The target is the bacterial enzyme 3-hydroxydecanoyl-[acyl-carrier-protein] dehydratase, which takes part in fatty acid synthesis. Its site for the binder spans several strands, a neighbouring loop and the C-terminal tail.

Target sequence: MFGPGNAQLPVSNMLMLDRITKITDDSGKYSKGEIIGELDINPDLWFFQCHFPGDPVMPGCLGLDAMWQMVGFFLAWIGNPGHGRALGVGEVKFTGQVLPSAKKITYRIDMRRVISRKLVLGVADGSVELDGREIYLAKNLQVGLFTSTDHF

The starting design is a 68-residue minibinder: MKVRKYYDEEENITYIFVYDPETGSARLFVKFEDDGLVIEIDLNDILGDPEVFDDEEKFREFVEAVVQ

This is the structural model for those sequences.
């Protein structure tokens, strides 16, 4: 159950995810958890209007940010308090584009490592798929959940 | 400069805490020994009480709290 102080996703223009279609704590490539999400694409999305006029394309960094958000969401979903912070990523490749003509992209996150103690950290591999093709790849996405120093 | 290392044999993780009293910089490195991945965390950004790092006993207690 999610409520105030639990799992949070960004709001408004920074929310790059329309739905989560799968979330588990025991499946995925490493059997440590798996998250699948989707974003419906249409020409009216805000980033097509400004990135770039005359050459609209989804910024790759928004897909990367969505993957970090999904890792953070997972850490909260398994019961940890705190607010998510992207800490890094090992490798990111962008090998395809999301154009206004696209219909839907799919995010896939495979949790690789989870620390759920006073320190809460997640490491995951992620991908963005368009039309069955992997167009973004991220390895070792790193996210932590943090509260305040009074819990240390 | 204070450095504390803790090895978690069960998870094969090394925690390295670094505090520099001259600059107030506090960092935590989490190293996963099986593949060498290191995650660096800026403790100044996420902690509100730098005084925990000025006292050796408090620093030790902080390290123990994080790794337990």
């Amino acid at each position: 159950m999610f409520g105030p102080g639990n799992a949070q996703l960004p709001v408004s223009n920074m929310l790059m995810l329309d739905r989560i279609t799968k979330i588990t704590d025991d499946s995925g490539k490493y059997s440590k958890g798996e998250i699948i999400g989707e974003l419906d694409i249409n020409p009216d999305l805000w980033f097509f209007q400004c990135h770039f006029p005359g050459d609209p394309v989804m910024p790759g960094c928004l897909g990367l940010d969505a993957m970090w958000q999904m890792v953070g969401f997972f850490l909260a979903w398994i019961g940890n308090p705190g607010h998510g912070r992207a800490l890094g990523v090992g490798e990111v490749k962008f090998t395809g584009q999301v154009l206004p003509s696209a219909k839907k992209i799919t995010y896939r996150i495979d949790m690789r490592r989870v620390i759920s103690r006073k320190l809460v950290l997640g490491v995951a591999d992620g991908s963005v798929e368009l039309d069955g093709r992997e167009i973004y790849l991220a390895k070792n996405l790193q996210v932590g959940l943090f509260t305040s120093t009074d819990h240390f | 400069m204070k450095v504390r290392k803790y090895y978690d044999e069960e998870e094969n993780i090394t925690y390295i805490f670094v505090y520099d009293p001259e600059t107030g910089s506090a960092r935590l490195f989490v190293k996963f020994e099986d593949d060498g991945l290191v995650i660096e965390i800026d403790l100044n950004d996420i902690l509100g009480d730098p005084e925990v790092f000025d006292d050796e006993e408090k620093f030790r207690e902080f390290v123990e709290a994080v790794v337990q």

All structures and outcomes here are computed, with each change judged from a predicted interface and nothing measured. Each mutant is compared with the parent sequence, the best design up to that point. Residues numbered up to 68 below are the binder's, and higher numbers are the target's.

## Position 41

What does phenylalanine do in place of Ile41, a fourth-strand residue resting on target Leu87, Leu121 and Phe146?

Computed binding goes down. The ring keeps those partners and adds Leu119, but binder Ile46 loses Phe146, suggesting that the extra bulk displaces a neighbour.

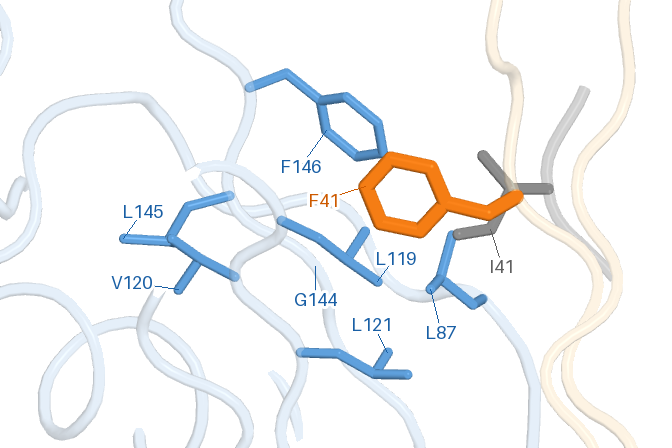
Phenylalanine (orange) in place of Ile41 (gray), with target residues including Leu87, Leu119, Leu121 and Phe146 in blue. Each close-up shows one of several predicted models, with close polar atoms joined by dashes; some don't hold up in repeat predictions, and the text doesn't count them.

## Positions 30 and 49

Third-strand Val30 lies against target Leu121, while loop residue Asp49 grazes Thr149. What happens with glycine in place of Val30 and tyrosine in place of Asp49?

The mutant ranks lower. Neither new residue holds a contact with the target. Glycine may cost both hydrophobic packing and strand stability, though the changes are not tested separately.

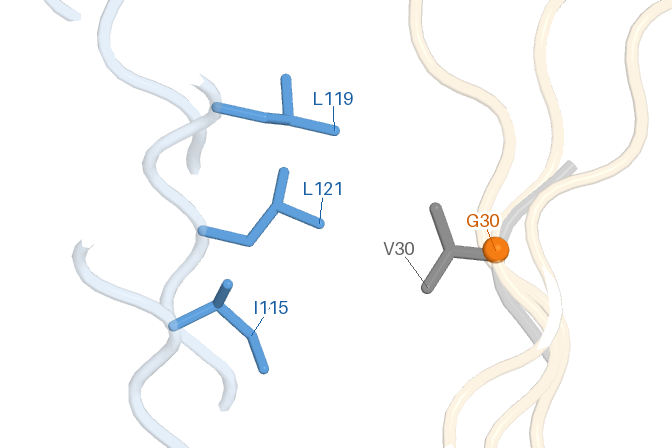
Glycine in place of Val30, near target Ile115, Leu119 and Leu121.

## Positions 30 and 65

What about tryptophan in place of both Val30, on target Leu121, and Ala65, a second-helix residue just reaching Lys118?

Computed binding goes up, and both changes are carried forward. Trp30 stays on Leu121, while Trp65 meets Lys118, Asp150 and Phe152, plausibly filling space between the target's loop and tail.

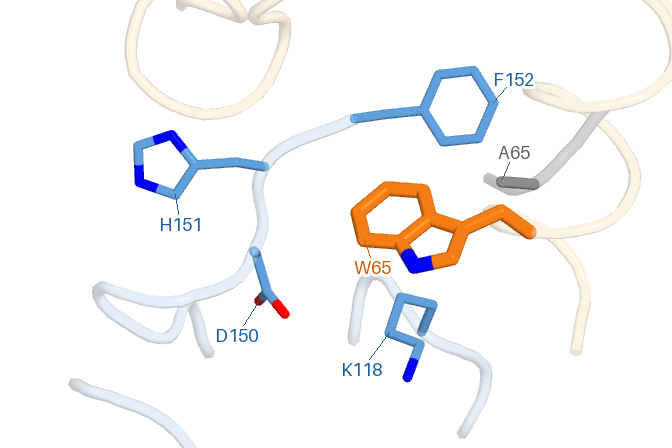
Tryptophan in place of Ala65, with target Lys118, Asp150, His151 and Phe152.

## Positions 39 and 49

Fourth-strand Ile39 contacts target Leu121 and Gln142, and the backbone of loop residue Asp49 now hydrogen-bonds to that of Phe152. How do lysine in place of Ile39 and proline in place of Asp49 fare?

They rank far lower, and the binder cannot be placed reliably. Burying a charge could be responsible, as could proline's rigid backbone and missing amide hydrogen.

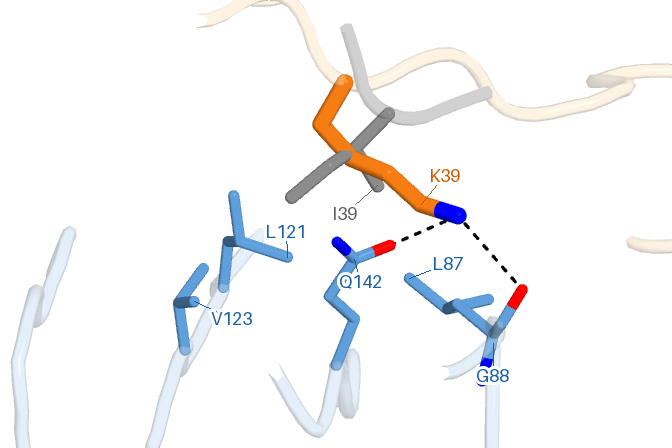
Lysine in place of Ile39, with target Leu87, Leu121, Val123 and Gln142.

## Positions 34 and 48

In the binder's loops, Asp34 forms a salt bridge with target Arg113, and Gly48 shares a backbone hydrogen bond with Phe152. What does glutamate do in place of each?

Computed binding is essentially unchanged, so the parent sequence stays. Glu34 loses the bridge, while Glu48 keeps the backbone bond and adds packing and a hydrogen bond with His151. Gain and loss may cancel.

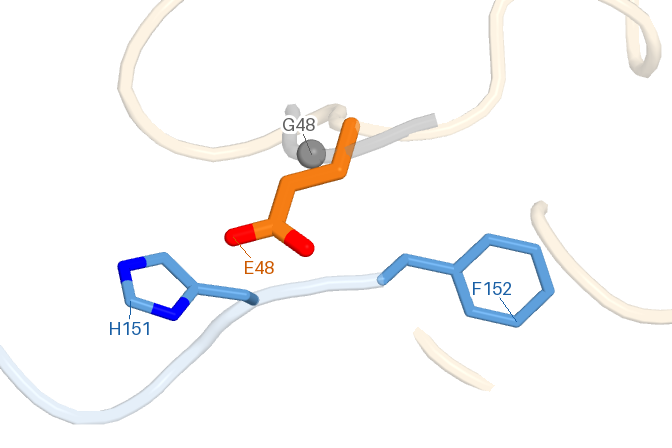
Glutamate in place of Gly48, beside target His151 and Phe152.

## Position 65

Trp65 leans on target Lys118, Asp150 and Phe152. What happens with alanine back in place of Trp65?

The mutant ranks lower. Alanine retains only Phe152. Because Trp30 is still present, this comparison credits the large ring at 65 with a contribution of its own.

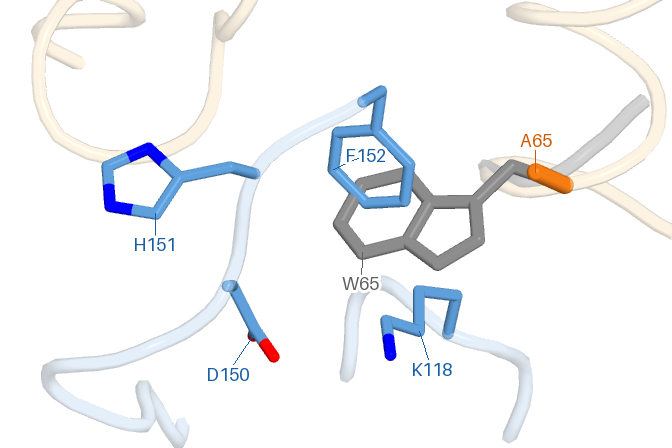
Alanine in place of Trp65, with target Lys118, Asp150, His151 and Phe152.

## Position 11

How does tyrosine fare in place of Glu11, a loop residue lying against target Ile115?

It is expected to help, and joins the parent sequence. Tyr11 covers Ile115 and Arg117 and hydrogen-bonds to the Ser116 backbone. Its combination of ring and hydroxyl seems to outweigh the loss of backbone bonds to Phe152 elsewhere.

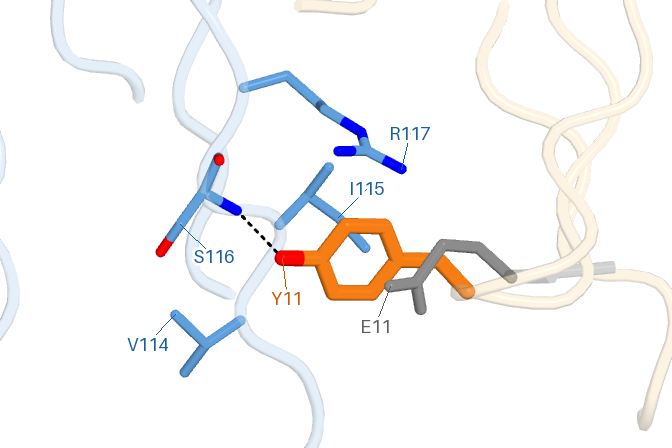
Tyrosine in place of Glu11, beside target Ile115, Ser116 and Arg117.

## Positions 32, 35 and 67

Third-strand Phe32 covers target Arg113, Ile115 and Leu121, loop residue Asp35 pairs with Arg113, and helical Val67 has a backbone hydrogen bond to Arg117. What follows from aspartate in place of Phe32, lysine in place of Asp35 and glutamine in place of Val67?

Computed binding goes down sharply. Asp32 forms a salt bridge with Arg113, Lys35 loses contact, and Gln67 keeps the backbone bond. The new bridge probably cannot repay the lost aromatic packing and the charge reversal near arginines.

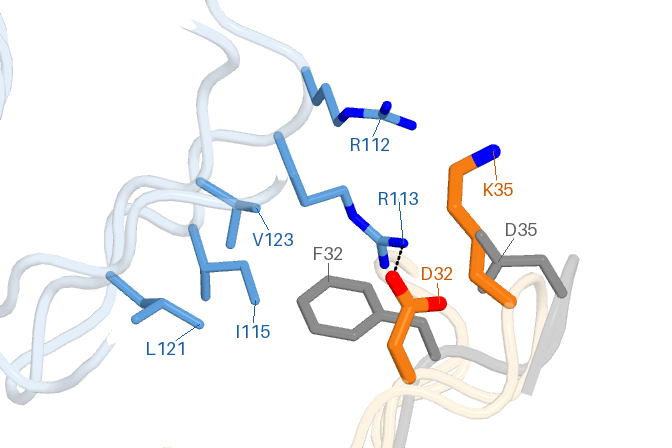
Aspartate in place of Phe32 and lysine in place of Asp35, with target Arg112, Arg113, Ile115 and Leu121.

## Position 43

Loop residue Leu43 only brushes target Leu119. What does arginine do in place of Leu43?

It is expected to hurt greatly. Arg43 finds no lasting partner, and binder Ile46 loses Phe146. The contacts hardly explain so large a drop; perhaps leucine supports the loop's shape.

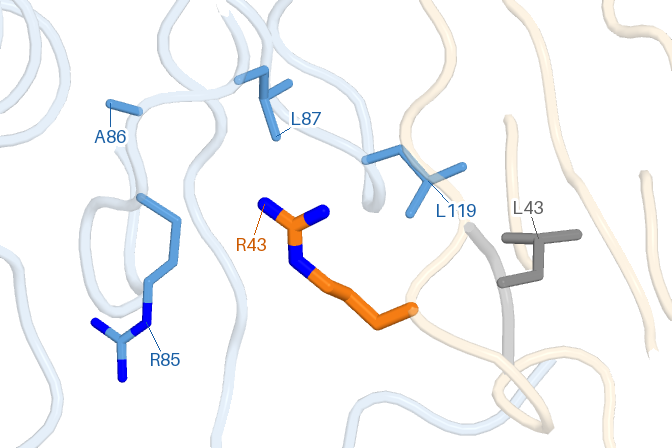
Arginine in place of Leu43, near target Arg85, Leu87 and Leu119.

## Positions 25, 45 and 61

Strand residue Ser25 and loop residue Asp45 have no stable target contact, and helical Glu61 skims Phe152. What comes of aspartate in place of Ser25, threonine in place of Asp45 and alanine in place of Glu61?

The mutant ranks higher, and all three changes are kept. None adds a contact itself, so the cause is unclear. It may be indirect, as binder Trp30 gains target Leu119 and binder Ile39 gains Val123.

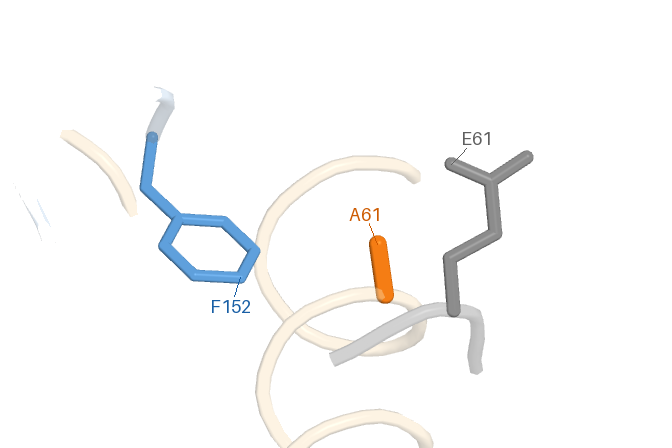
Alanine in place of Glu61, near target Phe152.

## Positions 11 and 65

Tyr11 engages target Ile115, Ser116 and Arg117, while Trp65 now touches Lys118, Thr149, His151 and Phe152. What about threonine in place of Tyr11 and valine in place of Trp65?

Computed binding goes far down. Thr11 scarcely reaches Arg117, and Val65 only grazes Lys118. These short side chains apparently cannot cover the surface that the rings do.

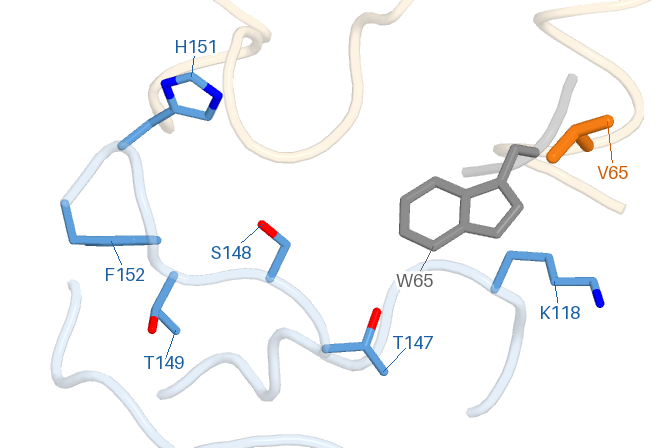
Valine in place of Trp65, with target Lys118, Thr149, His151 and Phe152.

## Positions 8, 10 and 67

First-strand Asp8 and loop residue Glu10 form salt bridges with target Arg117, which Val67 lightly touches. How does a mutant fare with serine in place of Asp8, lysine in place of Glu10 and alanine in place of Val67?

It ranks much lower. The bridges vanish, as does Tyr11's bond to Ser116, while Ala67 still brushes Arg117. Lost charge pairing is the likeliest cause.

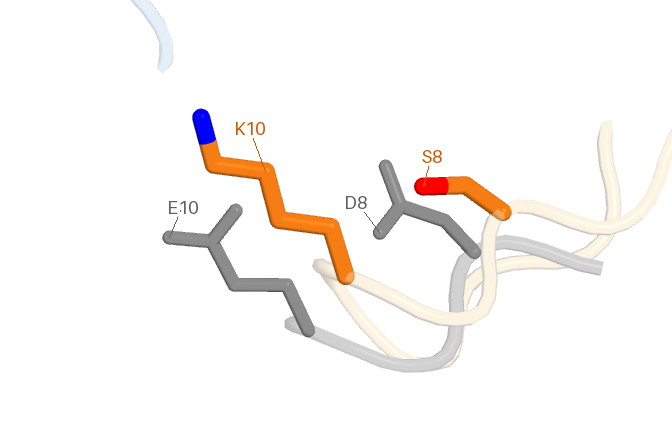
Lysine in place of Glu10 and serine in place of Asp8, with the old binder overlaid on the new pose and no target residue near enough to draw.

## Positions 39 and 46

Ile39 sits on target Leu121, Val123 and Gln142, while loop residue Ile46 contacts Leu119 and Phe146 and has a backbone bond to Thr149. What happens with histidine in place of Ile39 and methionine in place of Ile46?

The pair is expected to hurt badly. His39 touches and hydrogen-bonds to Gln142 but leaves its hydrophobic partners, and Met46 shifts to Arg85 and Leu87 while keeping Phe146. A polar bond seems a poor trade for the lost packing.

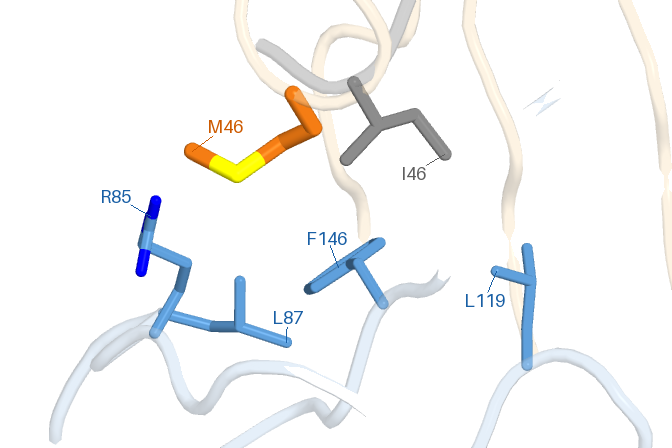
Methionine in place of Ile46, with target Arg85, Leu87, Leu119 and Phe146.

## Positions 13 and 28

Second-strand Ile13 rests on target Ile115, and third-strand Leu28 just reaches Leu119. What do valine in place of Ile13 and arginine in place of Leu28 do?

Computed binding goes down steeply, leaving no trustworthy pose from which to read contacts. Arginine may be ill suited to a hydrophobic spot on an already positive site.

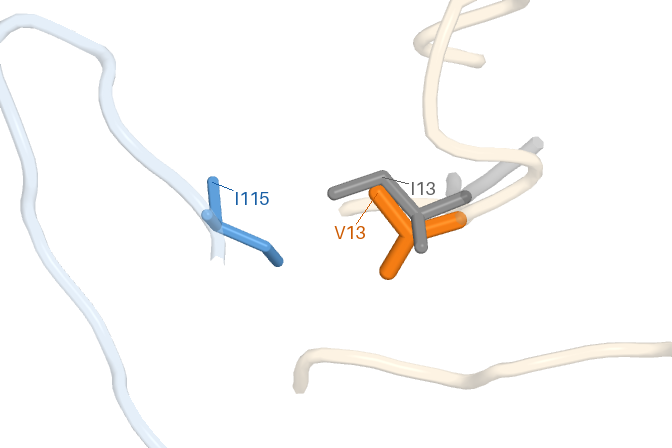
Valine in place of Ile13, beside target Ile115.

## Positions 28, 34 and 35

Leu28 skims target Leu119, Asp34 pairs with Arg113, and Asp35 pairs with Arg112 and Arg113. What about alanine in place of Leu28 and leucine in place of both aspartates?

This mutant ranks far lower, and its placement on the target is uncertain. Leucines cannot form the salt bridges, which may explain the drop, though losing Leu28 could also matter.

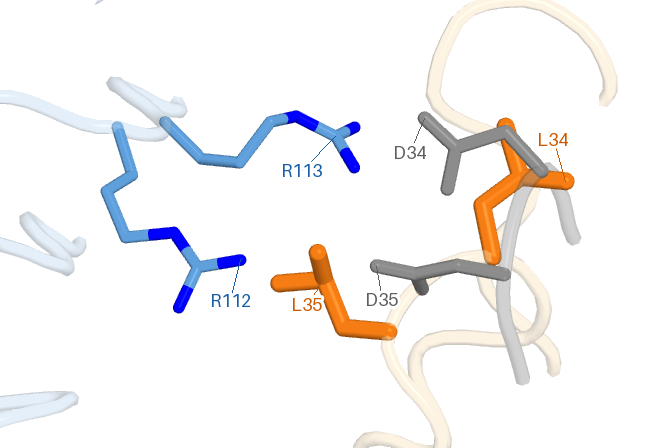
Leucine in place of Asp34 and Asp35, with target Arg112 and Arg113.

## Position 66

Second-helix Val66 lies against target Leu119 and makes backbone hydrogen bonds with Lys118 and Leu119. How does leucine fare in place of Val66?

Computed binding goes down. Leu66 keeps its Leu119 contacts but loses the Lys118 bond, and binder Ile13 and Ile39 lose Ile115 and Val123 respectively. The longer side chain may nudge the binder out of position.

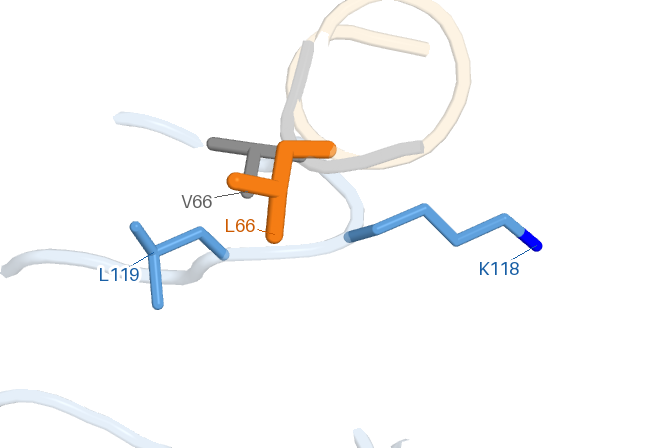
Leucine in place of Val66, beside target Lys118 and Leu119.

## The resulting design

Which design ranks highest overall? It carries Tyr11, Asp25, Trp30, Thr45, Ala61 and Trp65, ranks far above the start, and has a confidently predicted interface.

Its sequence: MKVRKYYDEEYNITYIFVYDPETGDARLFWKFEDDGLVIEIDLNTILGDPEVFDDEEKFRAFVEWVVQ

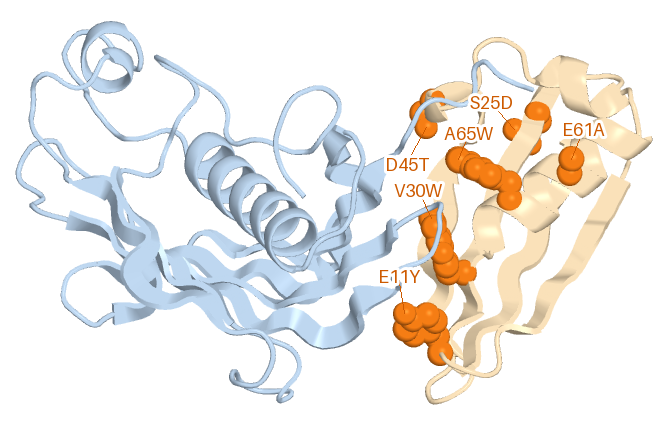
The final complex, with the target pale blue, the binder pale orange and side chains that differ from the start as orange spheres.

What does this target want from a binder? The predictions favor a hydrophobic centre, with binder Trp30, Phe32, Ile39, Ile41 and Ile46 covering target Leu87, Ile115, Leu119, Leu121, Val123 and Phe146. At the edges they favor large aromatics, each supported by a single change: Tyr11 beside target Ile115 to Arg117, and Trp65 between Lys118 and the tail. They also favor acids at binder positions 8 and 10 for Arg117, and at 34 and 35 for Arg112 and Arg113, although that evidence comes from combined changes.

The predictions disfavor shrinking those aromatics, removing those acids, or putting polar or charged side chains in and around the hydrophobic centre, even at the lightly touching Leu43. Nor do they reward bulk everywhere: isoleucine ranks above phenylalanine at 41, and valine above leucine at 66, where the binder's backbone pairs with the target's.